Target, a carrier domain-containing protein from Lewinellaceae: MEERILTFIKNDLLDDGQLDLTPEDDVLTTGLVSSLAVFRLIDFLEQTFRVRIPAEEMTIENFISVAAMSNYVRSRQTEQQV

Starting antibody Fv: VH: QVQLQQSGPELVRPGASVKMSCKASGYTFTSYSTHWVKQRPGQALEWIGMIYPRAGRTTLNQKFRGKATLNVDKSSNTAYMQLSSLTSEDSAVYYCARARSYPDYWGQGTTLTVSS VL: DIQMTQSPASLSASVGETVTITCRASENFLSLLTWYQQKQGKSPQLLVYNANKLAEGVPSRFSGSGSGTQFSLKINSLQPEDFGGYFCQHRFLDTWTFGGGTKLEVK

In silico complex, binder last:
Amino acid sequence: MEERILTFIKNDLLDDGQLDLTPEDDVLTTGLVSSLAVFRLIDFLEQTFRVRIPAEEMTIENFISVAAMSNYVRSRQTEQQV
Amino acid sequence: QVQLQQSGPELVRPGASVKMSCKASGYTFTSYSTHWVKQRPGQALEWIGMIYPRAGRTTLNQKFRGKATLNVDKSSNTAYMQLSSLTSEDSAVYYCARARSYPDYWGQGTTLTVSS
Amino acid sequence: DIQMTQSPASLSASVGETVTITCRASENFLSLLTWYQQKQGKSPQLLVYNANKLAEGVPSRFSGSGSGTQFSLKINSLQPEDFGGYFCQHRFLDTWTFGGGTKLEVK
């Protein structure tokens, strides 16, 4: 999961795909992912991992890093399979 | 043991420039954004901007564009802020703070006095 | 643009009282609300992050609550060391906005 998210961020959202980005890196509060790009990231997560992300859960804590996004998406997948 | 040590007080004349520093220790400097904040006496805090050392990425409050310039020296774990074209309105205490999702450690502040 | 409203601007209370300070923010989308204590002439000290999570070493008499656009800091059973300044900090993505502050004074 993390590798797919990292690949999307590097190749589709950043203008520098050579940036050495780890799952723990802050991509939001650093401005690496712009405010416009963040909505494309959320759409990618919803489509790729087949989850719905309610607006009230679109928080800095859930989306600050690829590791945070992965943990959040996995929790949504578990809840939605009920 | 996280510390942000800011440079000493500055007394400068109007129209000059000043450069102040914020030396980080006790953490991985390149993993956190460093933010700068202005506080005039008796007033609320005002966000100036931030720099992410790993990428050199900066964001400034529009109010401070043309006033403040942010830089880092990764080899010394030090963030710098330069203020230009100083006026009496720039007299304040300036803080640096590290952050990921929220600011958790602050420097002690640098007092800038701009007087004729 | 995020607008922050903090109230009250000043508050008088006695030791042992419970007080509440409020901040209104325009949204919680990609945002975080944080509470600080600031003594006169000192740098801010973290109290509460993510609206309701107590920072390490902060006494349990402090609590944060709220969601959406309304947030509160509650101090139960005030102690003498609790008098001073308090402010909220809201971040939206990479930008910060500060509340106007509250001065908590002994009655």

The site centred on a target loop running from Glu24 to Ser35, flanked by Leu19 to Leu21 and by a hydrophobic patch that included Val38, Phe39, Met58 and Ile60. At the start, the heavy chain faced the acidic beginning of the loop and Thr30 to Leu32, while the light chain covered Ser35 and the patch. Every complex described here was modelled, and every binding outcome is a prediction from those models, not a measurement.

Numbering is sequential along each chain. Antibody residues are marked heavy-chain or light-chain, and unmarked residues belong to the target. Each mutant was built on and compared with the reference, meaning the best design up to that point.

The first mutant combined heavy-chain S31K + light-chain R91N. The CDR-H1 serine had no stable contact, and the CDR-L3 arginine lay against Thr29. The pair was predicted to be advantageous and became the reference. The lysine also stayed clear of the target, the asparagine grazed Thr29 and Ile60, and light-chain Phe92 gained contact with Ser35. A smaller residue at light-chain 91 may have let CDR-L3 settle closer, although neither edit was tested alone.

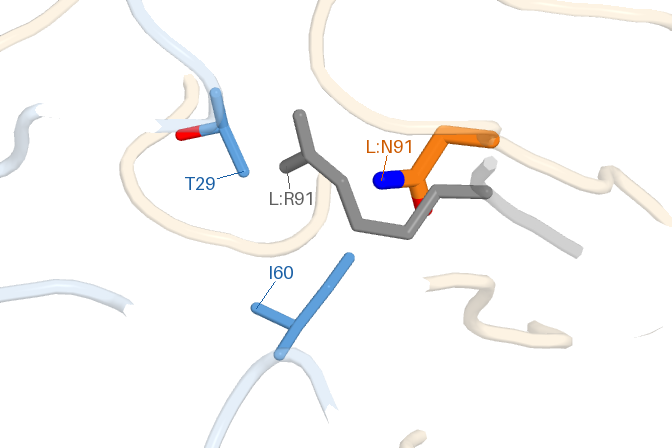
Light-chain R91N beside target Thr29 and Ile60, with the old side chain in gray, the new one in orange and target residues in blue. Only one of the repeated predictions is pictured each time, with dashes for its possible hydrogen bonds; the text goes by what most predictions agree on, which may be fewer bonds.

Light-chain F29G + N50D replaced a CDR-L1 ring that rested on Phe39 and Met58 and a CDR-L2 asparagine that brushed Glu61. This mutant was predicted to be damaging. The glycine made no lasting contact, the aspartate put a negative charge near Glu61, and light-chain Leu30 lost its backbone hydrogen bond to Met58. Lost hydrophobic burial and charge repulsion probably outweighed a new salt bridge between heavy-chain Lys31 and Asp25.

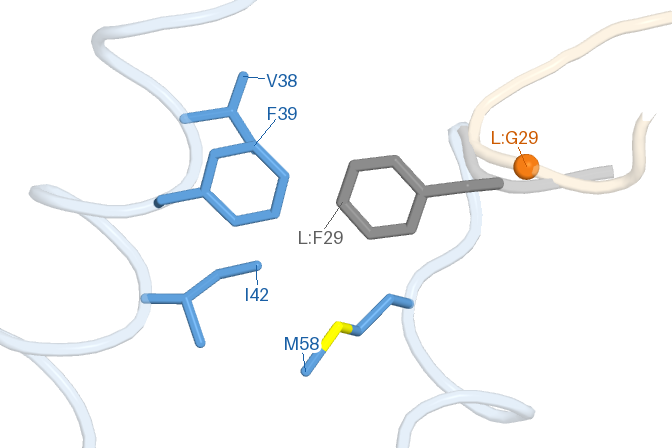
Light-chain F29G with target Val38, Phe39, Ile42 and Met58.

Heavy-chain R100T + light-chain F29I changed the same ring along with a CDR-H3 arginine, which hydrogen-bonded to the Glu24 backbone and lay along Asp26. The prediction was severely damaging. The complex could not be modelled reliably, so there were no new contacts to interpret. Shortening both side chains may have loosened both ends of the interface.

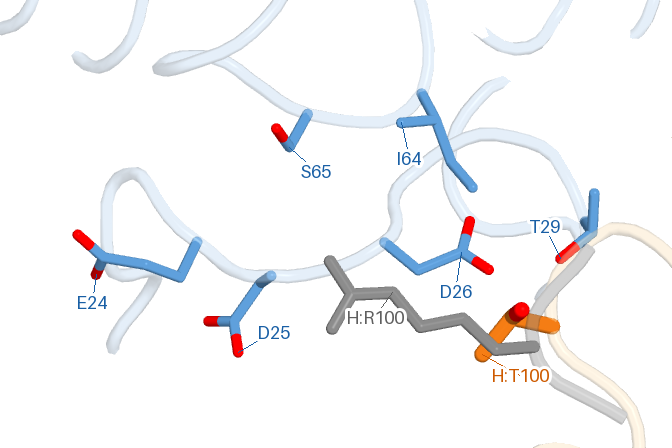
Heavy-chain R100T, superposed on the reference pose, with target Glu24, Asp26 and Thr29.

In heavy-chain R57K + light-chain L32A, the outgoing CDR-H2 arginine touched Gly31 and hydrogen-bonded to its backbone, while the CDR-L1 leucine touched Ile60. These edits were predicted to be advantageous, and both were kept. The lysine stayed against Gly31 without the hydrogen bond, and the alanine only just reached Ile60. With the contacts thinner than before, the gain had no evident explanation.

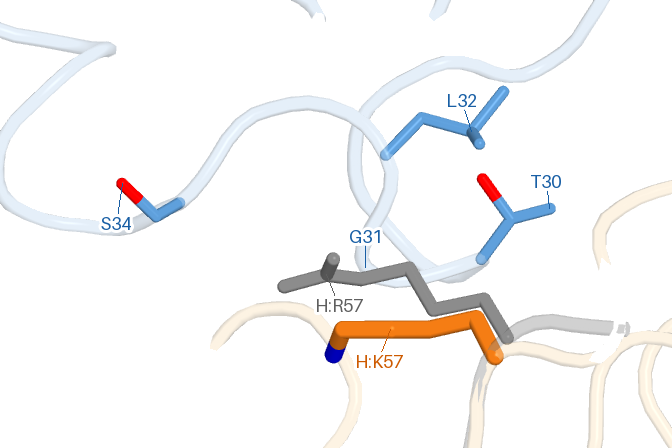
Heavy-chain R57K near target Thr30, Gly31 and Leu32.

Light-chain A32I then enlarged the alanine that skimmed Ile60. It was predicted to be tolerated, with no real change, and the alanine was retained. The isoleucine restored firm contact with Ile60, which suggested that extra packing at this spot was worth little.

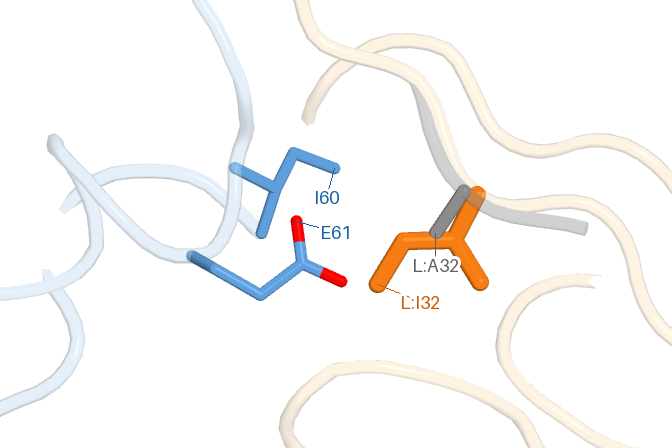
Light-chain A32I beside target Ile60 and Glu61.

Heavy-chain R54L removed a CDR-H2 arginine that formed a salt bridge with Asp25 and a hydrogen bond to the Asp20 backbone. On its own, this edit was predicted to be advantageous, and it joined the reference. The leucine made only glancing contact with Leu19, Asp20 and Asp25, so the contacts did not explain the result. Possibly the polar bonds had not repaid the cost of desolvating and ordering a flexible arginine.

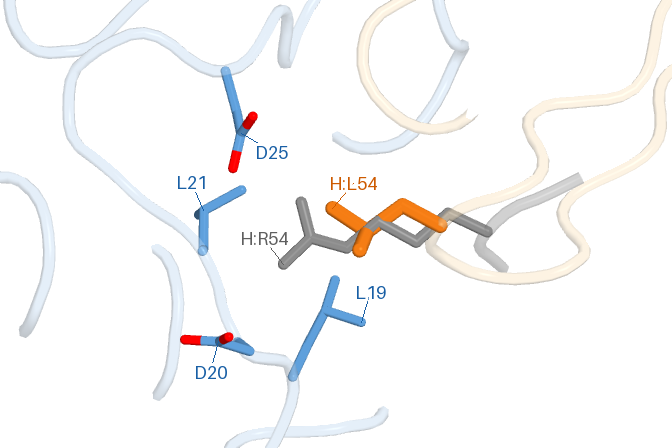
Heavy-chain R54L among target Leu19, Asp20, Leu21 and Asp25.

Heavy-chain M50H + R100E altered a CDR-H2 methionine resting on Thr30 and the arginine that engaged Glu24 and Asp26. The combination was predicted to be damaging. The histidine still met Thr30, but the glutamate lost the arginine's contacts and offered only a backbone hydrogen bond to Thr29. Reversing the charge beside an acidic stretch was a likely cause, though the histidine may have contributed.

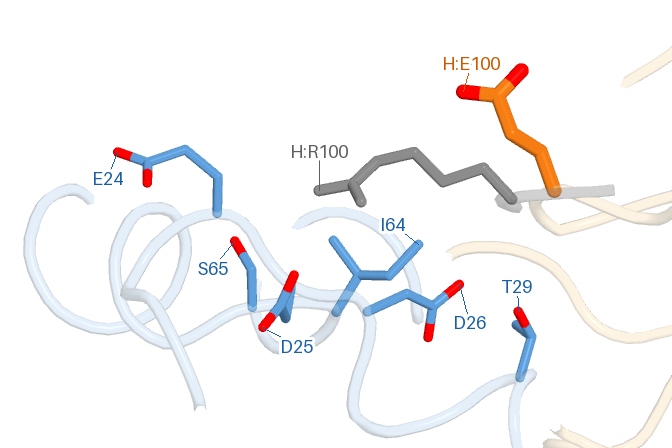
Heavy-chain R100E near target Glu24, Asp25, Asp26 and Thr29.

Heavy-chain Y52N + light-chain N91W exchanged a CDR-H2 tyrosine lying on Thr30 and Leu32 and the asparagine that grazed Thr29 and Ile60. This mutant was also predicted to be damaging. The new asparagine hydrogen-bonded to Thr30 and the tryptophan pressed against Thr29 and Ile60. However, heavy-chain Met50 left Thr30 and heavy-chain Arg100 lost its bond to Glu24, so the new contacts seemed to come at the expense of the existing fit.

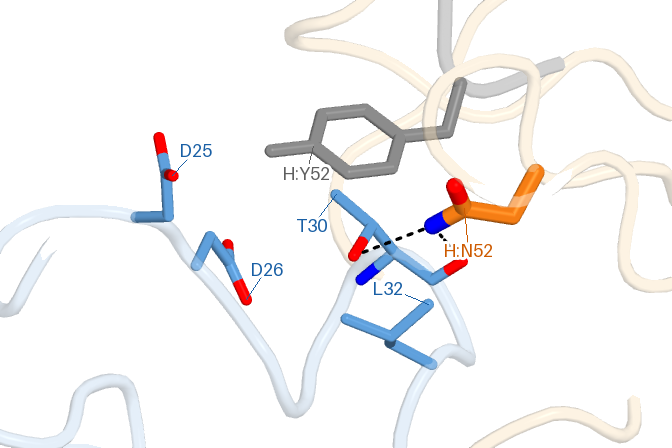
Heavy-chain Y52N with target Asp26, Thr30 and Leu32.

Heavy-chain L54E + K57G involved two lightly engaged residues, the leucine near Leu19, Asp20 and Asp25 and the lysine near Thr30 and Gly31. The edits were predicted to be strongly damaging. The glutamate sat close to the like-charged Asp20, and the glycine lost touch with the target. Repulsion was a plausible cause, perhaps compounded by a more flexible CDR-H2.

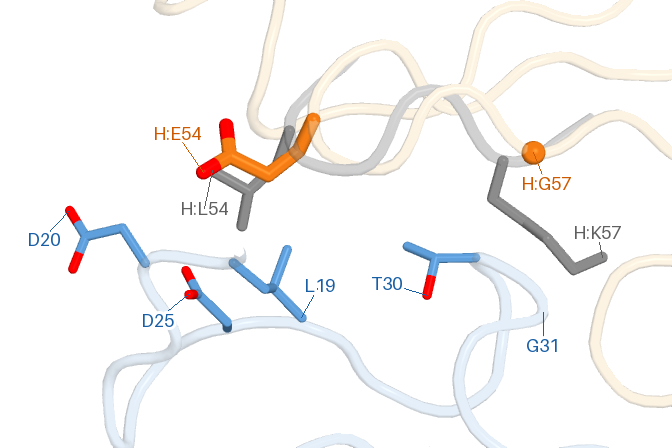
Heavy-chain L54E + K57G with target Leu19, Asp20, Asp25, Thr30 and Gly31.

Light-chain L30I swapped a CDR-L1 leucine touching Val38 and Thr59 for its isomer. The swap was predicted to be tolerated, with no clear gain, and was not adopted. The isoleucine kept Val38 and traded Thr59 for Met58, apparently covering the patch about equally well.

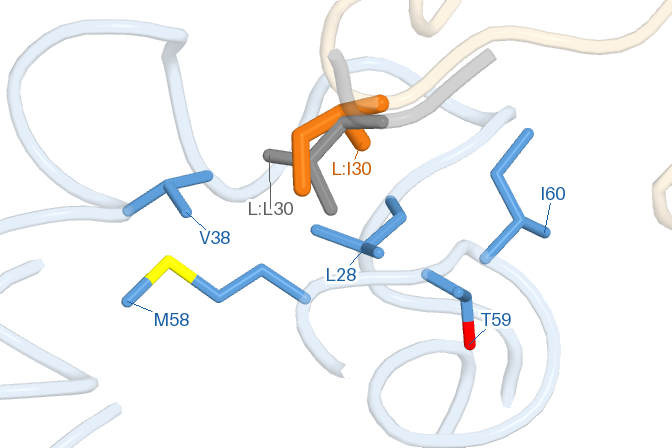
Light-chain L30I against target Val38, Met58 and Thr59.

Light-chain N91H put a ring in place of the asparagine that lightly met Thr29 and Ile60. This single edit was predicted to be damaging. The histidine lost Thr29 and made only faint contact with Ile60. Together with the arginine and tryptophan results, this suggested that the position suited a small side chain.

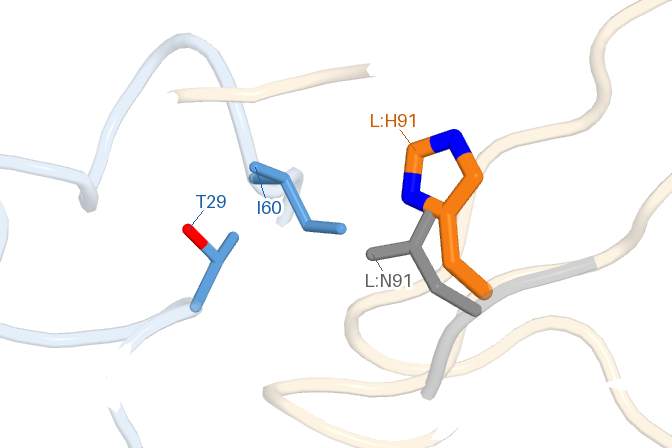
Light-chain N91H beside target Thr29 and Ile60.

Heavy-chain Y52L + light-chain L93Q changed the tyrosine on Thr30 and Leu32 and a CDR-L3 leucine on Leu28 and Ser35. The predicted effect was strongly damaging. Both replacements kept those partners, and the glutamine added a hydrogen bond to the Ser35 backbone, so lost contacts were not the explanation. The missing aromatic surface, or a polar amide against Leu28, could have been responsible.

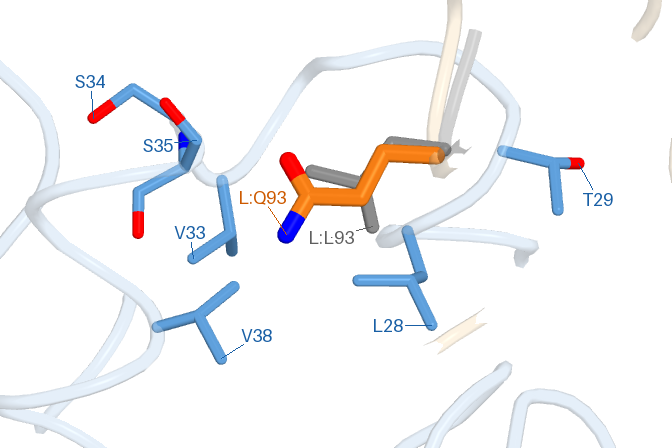
Light-chain L93Q with target Leu28, Ser35 and Val38.

Heavy-chain T58I + light-chain L93F paired a CDR-H2 threonine that had no persistent contact with that same leucine on Leu28 and Ser35. The mutant was predicted to be advantageous and became the reference. The isoleucine remained off the target, whereas the phenylalanine spread across Leu28, Val33, Ser34, Ser35 and Val38. Heavy-chain Leu54 also settled onto Asp25, heavy-chain Lys57 onto Leu32 and light-chain Phe29 onto Val38. The ring probably filled a largely nonpolar recess, although an indirect effect of the isoleucine could not be excluded.

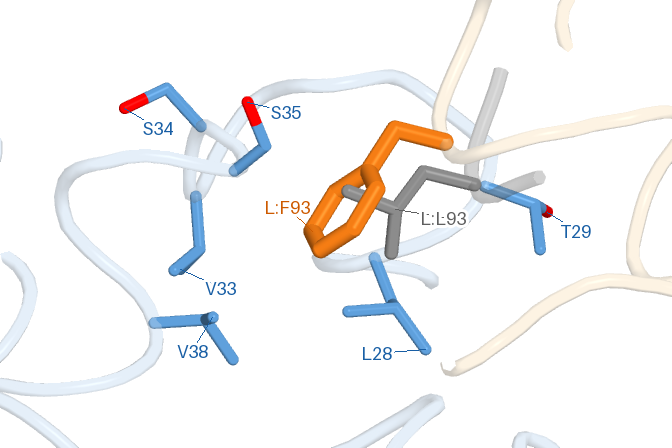
Light-chain L93F among target Leu28, Val33, Ser34, Ser35 and Val38.

Heavy-chain L54F + light-chain L30I replaced two leucines, the first on Asp25 and the second on Leu28, Val38, Met58 and Thr59. Together they were predicted to be damaging. The phenylalanine moved off Asp25 toward Leu19, Asp20 and Leu21, while the isoleucine exchanged Thr59 for Ile60. Because light-chain L30I had been neutral on an earlier reference, the bulky ring was the likelier cause.

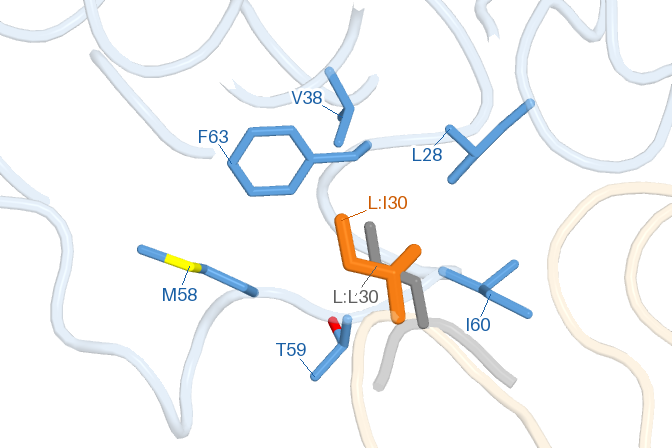
Light-chain L30I with target Leu28, Val38, Met58, Thr59 and Ile60.

Light-chain N50F + F93Y changed an asparagine that by then had no regular contact and the phenylalanine in the recess by Leu28 and Val38. This was predicted to be highly damaging. The new CDR-L2 ring met Glu61, and the tyrosine hydrogen-bonded to the backbones of Val33 and Ser35 but lost Val38. Light-chain Phe29 and Phe92 and heavy-chain Tyr52 each lost a contact too. Accommodating the hydroxyl may have shifted the binder, though the ring against charged Glu61 could share the blame.

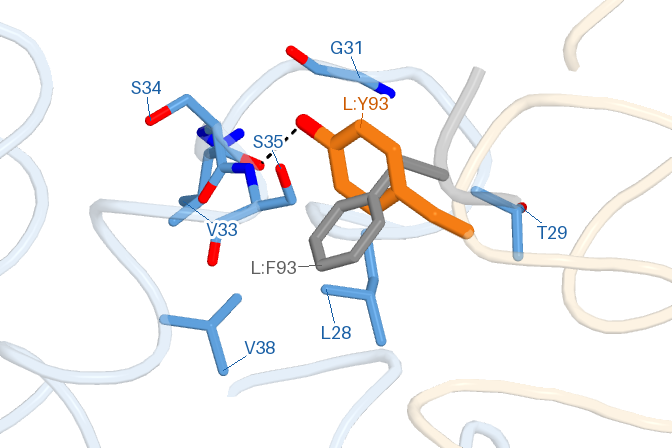
Light-chain F93Y with target Leu28, Val33, Ser35 and Val38.

Heavy-chain R100G + light-chain D94L removed the arginine on Glu24 and Asp26 and a CDR-L3 aspartate on Thr30 and Gly31. A large damaging effect was predicted. The glycine made only a backbone hydrogen bond to Thr29, the leucine lay on Thr29 and Gly31, and heavy-chain Leu54 and Lys57 lost their packing. As with threonine and glutamate at heavy-chain 100, losing the long cationic side chain was a likely factor.

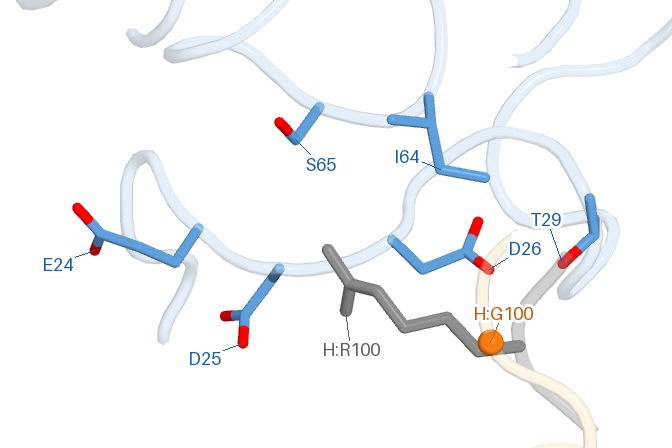
Heavy-chain R100G near target Glu24, Asp26 and Thr29.

Heavy-chain K57I + light-chain L30K replaced the lysine on Gly31 and Leu32 and the leucine on Leu28, Val38, Met58 and Thr59. The pair was predicted to be severely damaging. The isoleucine kept only Leu32, and the new lysine left the patch for Glu56, while light-chain Phe29 came away from Val38 and Phe39. The hydrophobic surface probably could not accommodate a charge.

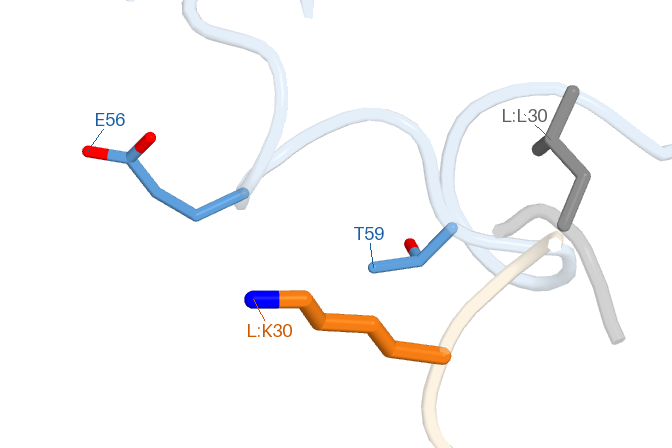
Light-chain L30K with target Glu56 and Thr59, the earlier binder superposed on the mutant's pose.

Heavy-chain M50H + A55I altered the methionine on Thr30 and a CDR-H2 alanine just within reach of Leu19 and Leu32. The mutant was predicted to be damaging. The histidine kept Thr30 and the isoleucine contacted both target leucines, but heavy-chain Tyr52 and Lys57 lost Leu32 and heavy-chain Leu54 lost Asp25. The larger residue may have displaced its neighbours, although the histidine had also appeared in an earlier damaging pair.

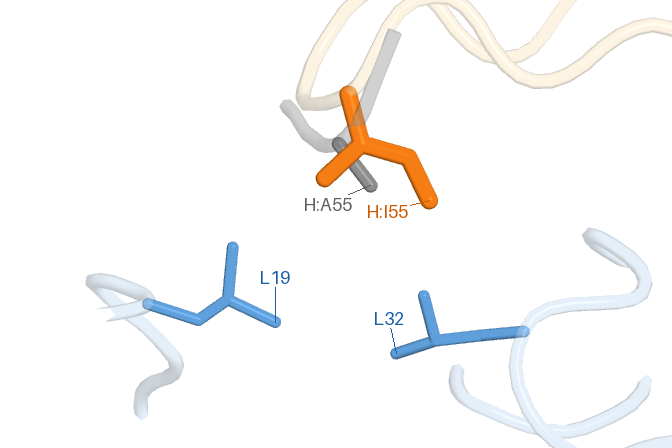
Heavy-chain A55I between target Leu19 and Leu32.

The best design carried heavy-chain S31K + R54L + R57K + T58I and light-chain L32A + R91N + L93F. It was predicted to be far better than the starting Fv, and its interface was modelled with confidence.

Final sequence: VH: QVQLQQSGPELVRPGASVKMSCKASGYTFTKYSTHWVKQRPGQALEWIGMIYPLAGKITLNQKFRGKATLNVDKSSNTAYMQLSSLTSEDSAVYYCARARSYPDYWGQGTTLTVSS VL: DIQMTQSPASLSASVGETVTITCRASENFLSALTWYQQKQGKSPQLLVYNANKLAEGVPSRFSGSGSGTQFSLKINSLQPEDFGGYFCQHNFFDTWTFGGGTKLEVK

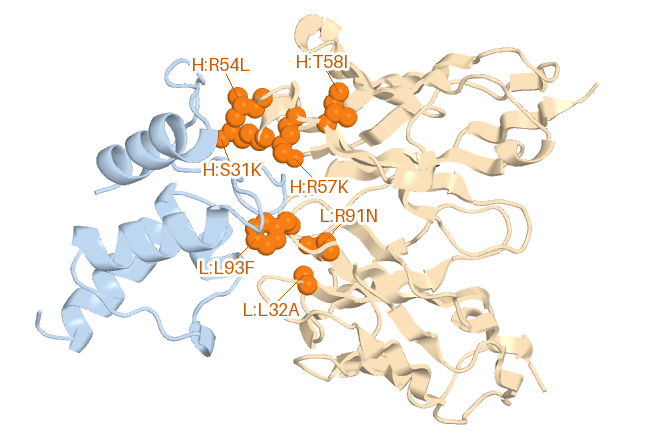
The final complex, with the target in pale blue, the binder in pale orange and side chains that differ from the start as orange spheres.

Overall, the predictions favored a hydrophobic light-chain face over Leu28, Val38, Phe39 and Met58, with phenylalanine at light-chain 29 and 93 and leucine or isoleucine at 30. Light-chain Phe92 and Asp94 bordered this face at Ser35 and at Thr30 and Gly31. Light-chain 91 did best with a small polar residue, and 32 accepted alanine or isoleucine. On the heavy chain, they favored arginine at 100 against Glu24 and Asp26, methionine at 50 and tyrosine at 52 over Thr30, leucine at 54 beside Asp25, and lysine at 57 along Gly31 and Leu32.

They argued against acidic residues near Asp20, Glu24 to Asp26 or Glu61, polar or charged groups at light-chain 30 and 93, and extra bulk at light-chain 91 or heavy-chain 54 and 55. Added hydrogen bonds did not by themselves improve predicted binding. Most of these preferences were inferred from paired edits, and the firmest, each isolated by a single edit, were leucine over arginine at heavy-chain 54 and asparagine over histidine at light-chain 91.